Shaping a minibinder for a DYW domain-containing protein

Let's begin with an arginine. It sat on a helix of our target, a DYW domain-containing protein from flowering plants (Mesangiospermae), and formed salt bridges with three glutamates of a 63-residue minibinder. Every structure and binding outcome I'll describe was computed rather than measured.

The target: MFEKAEEIIQTMPMEPDASMLKSLLGACRTHKNLELGKKAGHRLIEAAPNDHAGYVLLSNIYALDGNWRGVHKVRKLMLDRGVLKIPGSSSVELNGVIHEFISGDKNHSRKRDIYKMLSEIYQKLKNTGYTPDTSQVLLDIDDEDVKESSLALHSEKLAIAFGLISTAPGMPIRVVNNLRICGDCHNAIKLLSKIYVRSIIVRDVNRFHHFREGSCSCGDYW

The starting binder: GEEEKKEIREFLEEILNIVENIPLGKTGRKIIYVLLEEVQEELTDPDLIELSREIIEKLKAMN

Predicted complex (target, then binder):
């Protein structure tokens, strides 16, 4: 069941783009080069609306230009579109069928029911005092607002929503992630295990996490 | 103008330095390629056109 996730993780490339971006932004200091950067950012977004590259470039160009209204507009657009730097992928096996979810995924046959459950999840999490924890976003994203938008639609939450609508109460929900569970999702899943009285088991890149009754088998050290 | 030409040359030289000295992932290559396309729409100087082509060939070789 979890062998496929390990294979995917081992073959994923590492991208060292933070250093490149810092050097590129240094080169964009003149008025002409700022305008070229803005054009490139818009072109990237229009060509690939689900790819974070254009949003990251454009928000940083606006910040160099001191256009903080532009920065906020781009950040909101990323959030509204569920754009992530590296799409997280979570899989649930149900009745011999593997259901894979990519962050922001709207292509499942049960998407309406899944997103309805996701709304219920979010409302119940808010009632416990849960707030997003952007400190857990990978450091290769330097812009804090981009980090927050990348947390909004993590594939883990989609997978758990599907598990909740697709299995009988009391049955365990088993998820395989291609990425390490971030602190935000880890906290959310602990709360969901208590709220819904479910055992939730997530295999991420490093280990199995057994969430039950509001706690995780890792003792919050993963 | 000559000032704008100087600014574009300096920009292309910085991009070349990035491509030669900083490891680039898929995202970085995509950003640089689109930036070069924006610059190429404004190039008329033969030396700048050749510099832009050199950078593109280096990006393609990274495949």
């Amino acid at each position: 069941m979890f062998e496929k996730a390990e294979e995917i993780i081992q073959t994923m490339p590492m991208e060292p783009d933070a250093s490149m971006l810092k050097s590129l932004l240094g080169a964009c200091r003149t008025h002409k080069n700022l305008e070229l950067g803005k054009k490139a950012g818009h072109r990237l977004i229009e060509a690939a609306p689900n790819d974070h590259a254009g949003y990251v470039l454009l928000s940083n160009i606006y910040a160099l230009d001191g256009n903080w209204r532009g920065v906020h507009k781009v950040r909101k657009l990323m959030l509204d579109r569920g754009v992530l730097k590296i799409p997280g992928s979570s899989s649930v096996e149900l009745n011999g069928v593997i259901h894979e979810f990519i962050s922001g995924d709207k292509n499942h046959s049960r998407k309406r029911d899944i997103y309805k459950m996701l709304s219920e999840i979010y409302q119940k999490l808010k009632n416990t005092g849960y707030t997003p924890d952007t400190s857990q976003v990978l450091l290769d994203i330097d812009d804090e607002d981009v980090k927050e938008s990348s947390l909004a639609l993590h594939s883990e939450k989609l997978a758990i929503a599907f598990g909740l609508i697709s299995t009988a109460p009391g049955m365990p929900i088993r998820v395989v992630n291609n990425l390490r569970i971030c602190g935000d999702c880890h906290n959310a899943i602990k709360l969901l295990s208590k709220i819904y009285v479910r055992s939730i088991i997530v295999r991420d890149v490093n280990r199995f996490h057994h969430f039950r009754e509001g706690s995780c088998s890792c003792g919050d050290y993963w | 103008g000559e000032e704008e030409k100087k600014e574009i040359r300096e920009f292309l030289e910085e991009i070349l330095n990035i491509v030669e000295n900083i490891p680039l992932g898929k995202t970085g290559r995509k950003i640089i390629y689109v930036l070069l396309e924006e610059v190429q729409e404004e190039l008329t100087d033969p030396d700048l056109i050749e510099l832009s082509r050199e950078i593109i060939e280096k990006l393609k070789a990274m495949n």

That arginine was Arg43. The binder met the target with its first two helices and the loop between them. A script chose the substitutions, and each variant was built on the best design so far, which I'll call the current lead.

1. F11T changed a phenylalanine in the binder's first helix that rested against target Ala27, Cys28, Asn33 and Leu36. When it was modeled, the complex was greatly destabilized. No reliable binding arrangement emerged, probably because threonine was too small to cover the surface under the ring.

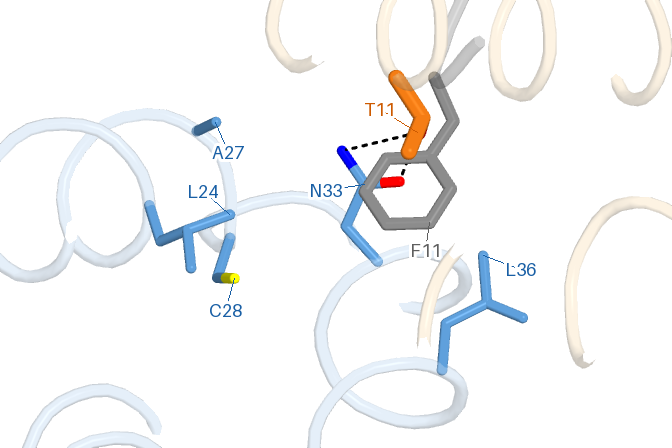
F11T beside target Ala27, Cys28, Asn33 and Leu36, with the old side chain gray, the new one orange and target residues blue. Only one of the repeated predictions is pictured each time, with dashes for its possible hydrogen bonds; only those that persist from model to model count as bonds in the text.

2. L24Y replaced a binder loop leucine that touched target Met20. By the model's reckoning, this variant was a far weaker binder than the current lead. Its placement became uncertain, suggesting that a rigid, polar-tipped ring fitted poorly beside the methionine.

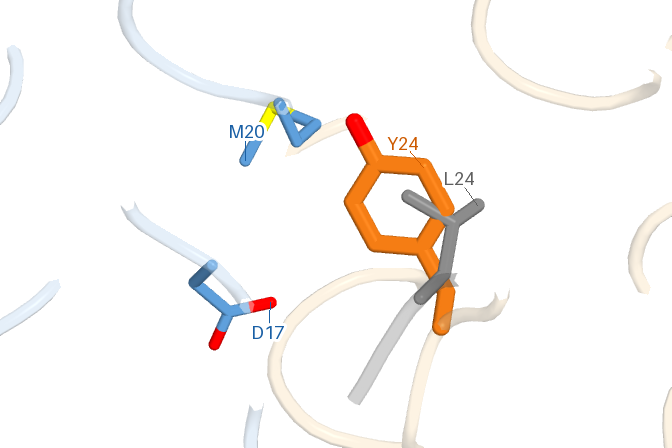
L24Y, laid onto the earlier design's pose, near target Asp17 and Met20.

3. I22Y/T27Q/G28W/E38Q spanned the loop and second helix. Binder Ile22 had touched target Ser19 and Met20, Thr27 had met Ala53, Gly28 had hydrogen-bonded through its backbone to Asp17, and Glu38 had lain against Lys39 and Ala40 while pairing with Arg43. The predicted verdict: strongly affinity-reducing. No dependable complex formed. Crowding and lost charge were both plausible causes, but I can't blame any one substitution.

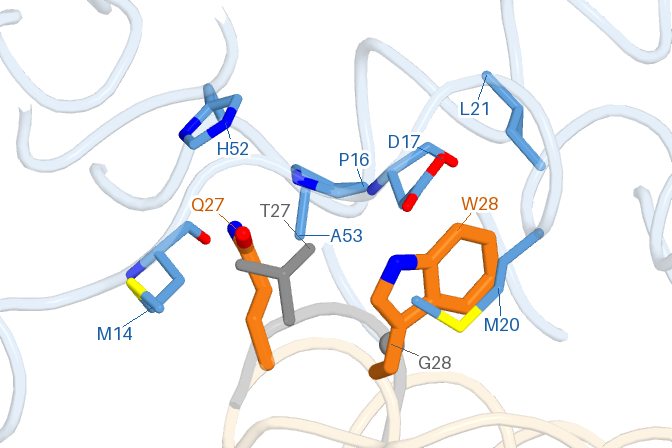
T27Q and G28W near target Asp17, Met20, His52 and Ala53.

4. G25T gave a side chain to a loop glycine whose backbone hydrogen-bonded to target Asp17. Now, when it came to this substitution, predicted binding got better. Threonine kept that bond, added another to Asp17, and nestled against target Pro16 and Asp17. Its small, hydroxyl-bearing side chain apparently suited this acidic loop. This became the current lead.

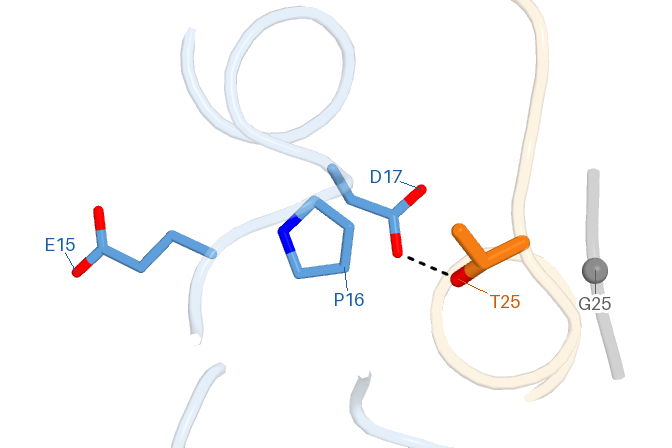
G25T beside target Glu15, Pro16 and Asp17.

5. F11W enlarged the first-helix ring, which now lay against target Leu24, Ala27, Cys28 and Asn33. In terms of predicted binding, it made the design inferior to the current lead. The binder docked differently, with tryptophan contacting target Ile8, Thr11, Met12 and Pro13 and hydrogen-bonding to Thr11 and the Ile8 backbone. Perhaps the original site could not accommodate the larger ring.

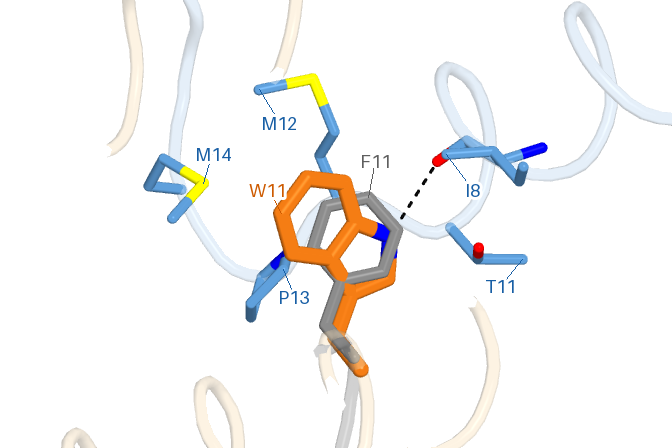
F11W, with the old binder laid onto the new pose, near target Ile8, Thr11, Met12 and Pro13.

6. E14D/Y33R shortened a first-helix glutamate touching target Ala27 and replaced a second-helix tyrosine with no persistent target contact. The variant was computed to bind more strongly than the current lead. Asp14 still touched Ala27, Arg33 found no steady partner, and binder Phe11 lost target Leu24, so the contacts did not explain the gain. Both substitutions were carried forward.

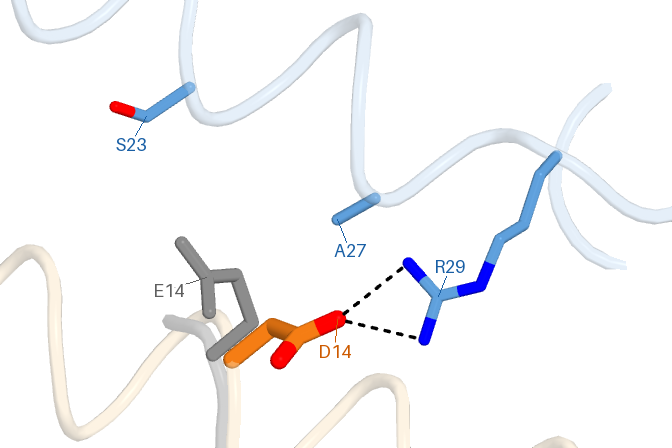
E14D beside target Ser23, Ala27 and Arg29.

7. I18Y altered a first-helix isoleucine seated against target Met20, Ser23 and Leu24. When it was modeled, the complex was severely destabilized. The binder had no convincing position, presumably because tyrosine was too bulky for this largely nonpolar spot.

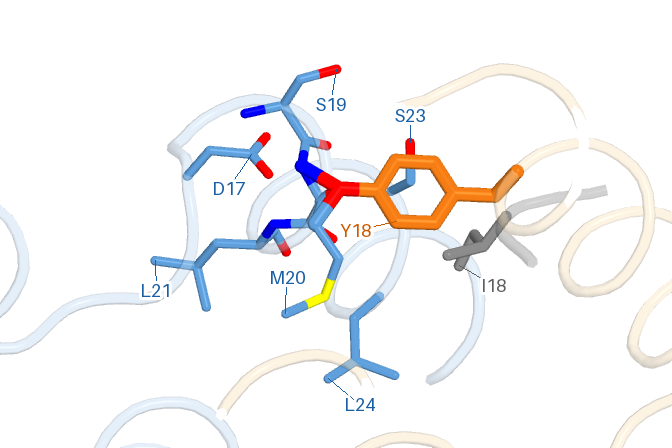
I18Y near target Met20, Ser23 and Leu24.

8. I31E/E42Y changed two second-helix residues: Ile31, which touched target Ala53 and Leu57, and Glu42, which paired with target Lys32 and Lys39. By the model's reckoning, the variant bound far more weakly than the current lead. It could not be placed reliably. Burying a charge, removing salt bridges, or both may have been responsible.

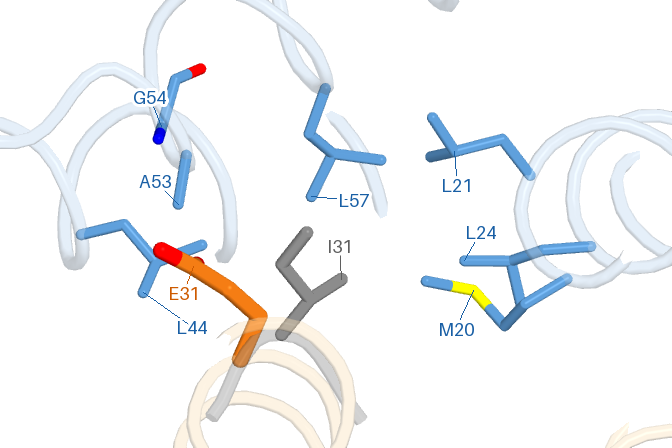
I31E, laid onto the earlier design's pose, near target Met20, Leu44, Ala53 and Leu57.

9. E7M/E37D replaced a first-helix glutamate that grazed target Thr30 and Asn33 and a second-helix glutamate paired with target Arg43. The computed effect: sharply affinity-reducing. Met7 made no lasting contact, and the shorter Asp37 only brushed Arg43. These peripheral changes did not readily explain so large a drop.

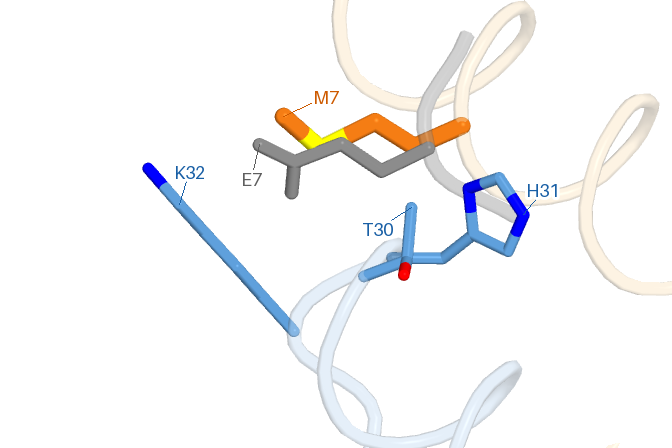
E7M beside target Thr30, His31 and Lys32.

10. L24M/V34I exchanged the loop leucine on target Met20 and a second-helix valine on target Ala40, Arg43 and Leu44. When it came to this pair, modeled binding got worse. Both positions kept their partners, while binder Asp14 lost target Ala27. The new shapes may have nudged the binder, though neither substitution was tested alone.

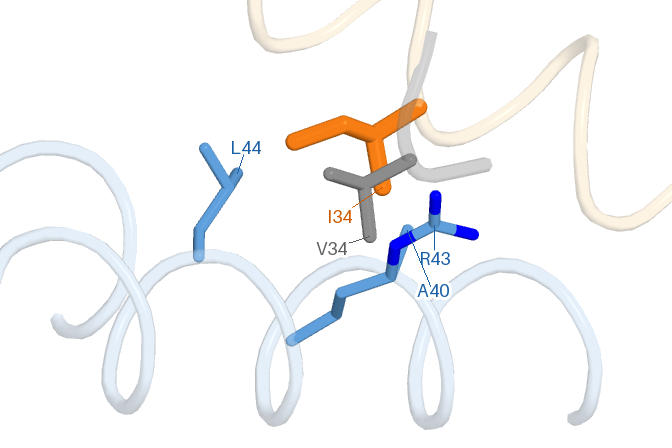
V34I beside target Ala40, Arg43 and Leu44.

11. E38R reversed the charge of the second-helix glutamate that lay along target Lys39, Ala40 and Arg43, forming a salt bridge with the last. For binding, it was expected to leave the design far inferior to the current lead. No trustworthy arrangement appeared, plausibly because the target's lysine and arginine repelled the new positive charge.

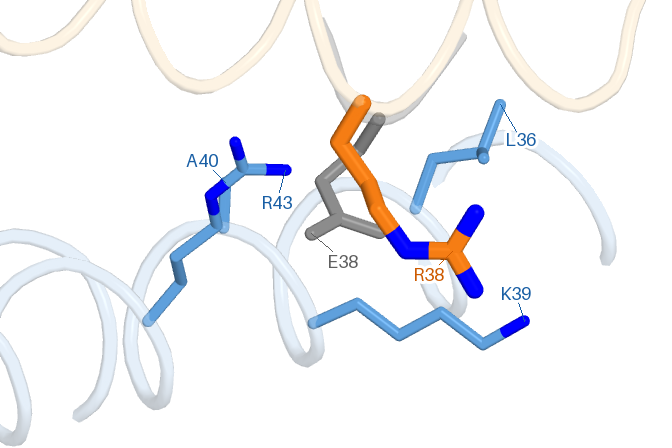
E38R, laid onto the earlier design's pose, near target Lys39, Ala40 and Arg43.

12. K30W/L35V/V39A/K60D came next. In the second helix, Lys30 had touched target Leu44 and paired with Asp51, Leu35 had met target Leu24, Leu36 and Ala40, and Val39 had grazed Leu36. Third-helix Lys60 had no steady partner. The variant was predicted to bind more strongly than the current lead. Trp30 spread across target Leu44, Ala48, Asp51 and Ala53, Val35 kept only Leu24, and Asp60 stayed unengaged. Binder Ala39, Phe11 and Glu38 settled against target Leu36, while Thr27 lost Ala53 and Ile31 lost Leu57. A broad ring and smaller neighbors may have improved the fit together. All four were carried forward.

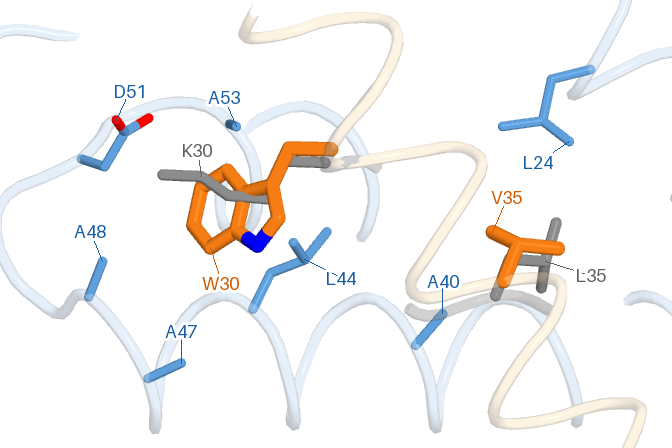
K30W and L35V near target Leu24, Leu44, Ala48, Asp51 and Ala53.

13. I32R replaced a second-helix isoleucine lying on target Met20 and Leu24. When it was modeled, the complex lost a great deal of stability. No clear docking remained, probably because this greasy patch offered nothing to balance arginine's charge.

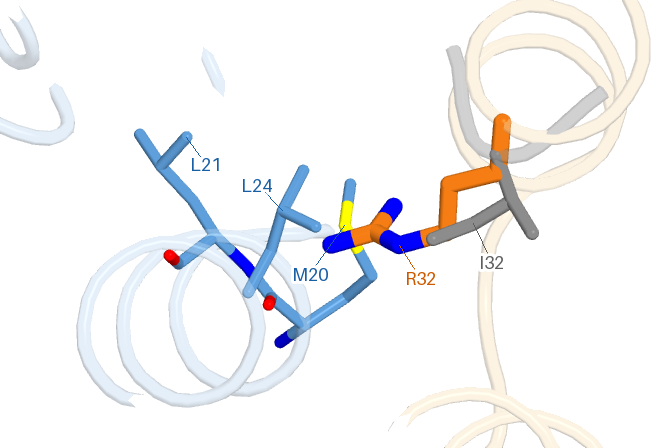
I32R, laid onto the earlier design's pose, near target Met20, Leu21 and Leu24.

14. E38Y put a ring in place of the glutamate that now touched target Leu36, Lys39 and Ala40 while pairing with Arg43. By the model's reckoning, this was a much weaker binder than the current lead. Its position was unresolved. Since tyrosine is neutral, I suspect that losing the acid mattered here even without repulsion, though bulk may have contributed.

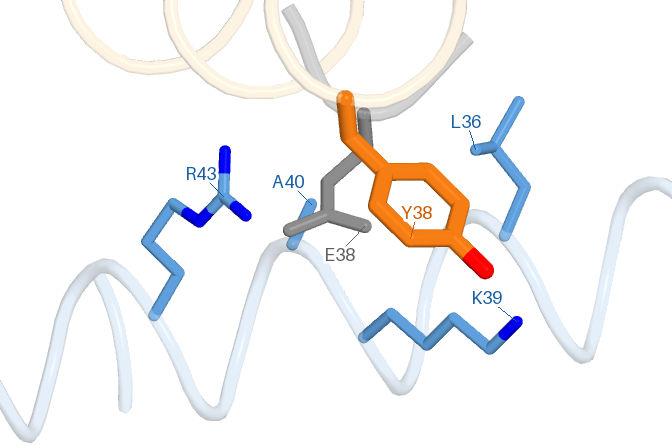
E38Y, laid onto the earlier design's pose, near target Leu36, Lys39, Ala40 and Arg43.

15. E37K reversed the neighboring glutamate's charge, at a position that by now only skimmed target Arg43. The predicted verdict: roughly affinity-neutral. Lys37 had no steady partner. Binder Val35 gained target Ala40, while Trp30 lost Asp51 and Ala53, and Ile32 lost Leu24. Position 37 seemed to contribute little in this design, and the substitution was not kept.

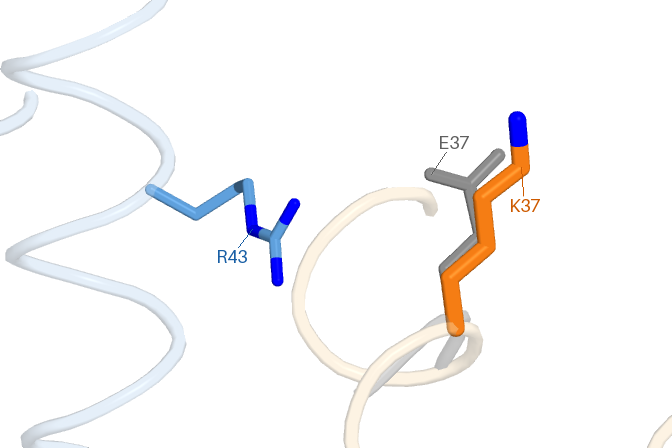
E37K beside target Arg43.

16. I8R/F11Y/L24A/W30A changed first-helix Ile8, which had no persistent contact, along with binder Phe11 on target Ala27, Cys28, Asn33 and Leu36, binder Leu24 on target Met20, and binder Trp30 on the target's Leu44 patch. The variant was computed to bind far less strongly than the current lead. No credible complex emerged. Disturbing three hydrophobic contacts at once was a likely cause, but their shares could not be separated.

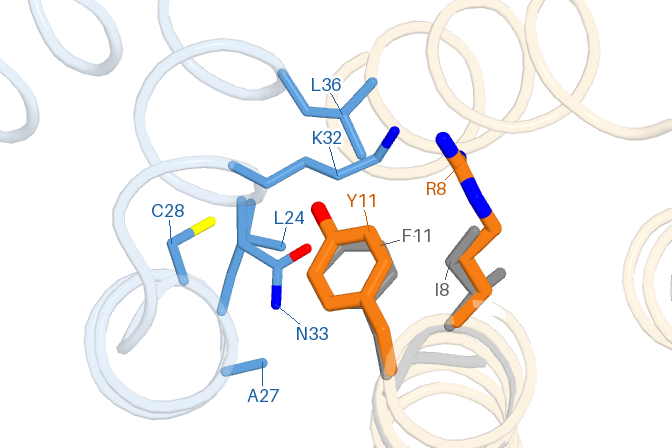
F11Y and I8R, laid onto the earlier design's pose, near target Ala27, Cys28, Lys32, Asn33 and Leu36.

17. E10F/D14A/T25R/E38A involved first-helix Glu10, which lacked a steady partner, Asp14 on target Ala27, Thr25 on target Pro16 and Asp17, and Glu38, paired with target Arg43. Here, predicted binding got much worse. Phe10 reached target Arg29, but Ala14 only grazed Ala27, Arg25 kept just Pro16, and Ala38 kept just Lys39 and Ala40. Among other shifts, binder Trp30 and Ile31 lost target Ala53. Losing the hydrogen bonds at position 25 and the salt bridge at 38 plausibly outweighed any new contacts.

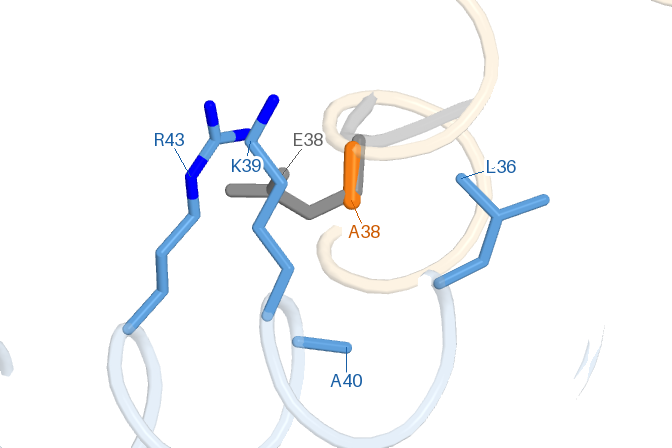
E38A beside target Leu36, Lys39, Ala40 and Arg43.

18. I31Q replaced the second-helix isoleucine that now sat among target Met20, Leu44 and Ala53. In terms of modeled binding, it made the design far inferior to the current lead. As with the earlier variant carrying glutamate here, no reliable placement was found, suggesting that this spot needed a nonpolar side chain.

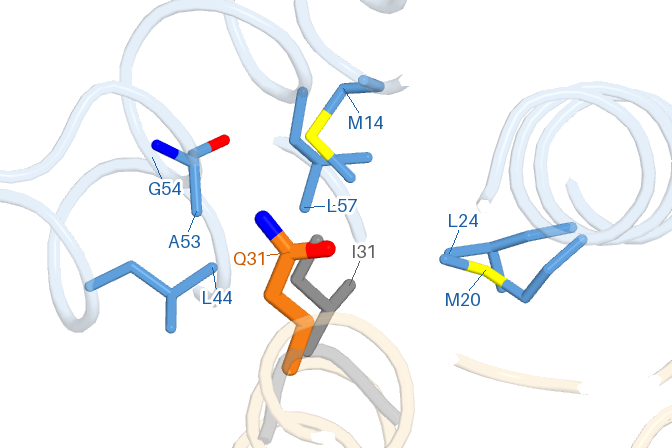
I31Q, laid onto the earlier design's pose, near target Met20, Leu44 and Ala53.

So the best design was variant 12, carrying E14D/G25T/K30W/Y33R/L35V/V39A/K60D relative to the start. It was predicted to bind far better than the starting design, with a confidently modeled interface.

Its sequence: GEEEKKEIREFLEDILNIVENIPLTKTGRWIIRVVLEEAQEELTDPDLIELSREIIEKLDAMN

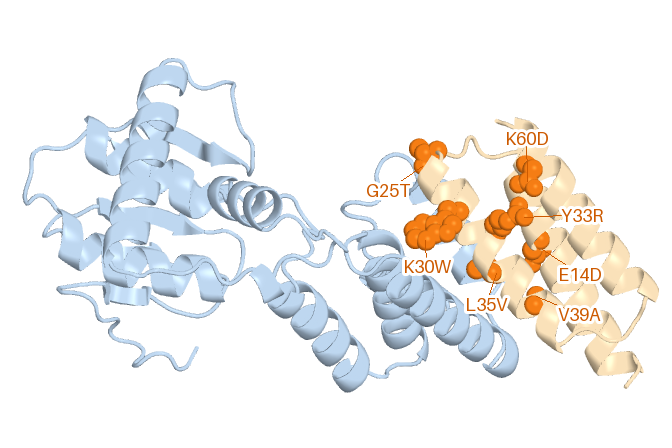
The final complex, with the target pale blue, the binder pale orange and side chains that differ from the start as orange spheres.

What, then, did this target want? The predictions favored a closely fitted hydrophobic center. On the binder, that meant phenylalanine at 11, isoleucines at 18, 31 and 32, and leucine at 24, with the aliphatic residues gathered around target Met20. Binder Ile22 and Val34 extended that surface, though neither was varied alone. Tryptophan at 30 with smaller residues at 35 and 39 was favored as part of a combination.

Around that center, the predictions favored specific polar partners: threonine at binder position 25 to hydrogen-bond with target Asp17, and glutamate at 38 to pair with target Arg43. The backbone bond from binder Gly28 and the salt bridges from Glu41 and Glu42 completed the rim. The predictions argued against larger rings at 11, 18 or 24, a small residue at 11, polar or charged side chains at 31 and 32, and giving up the acid at 38.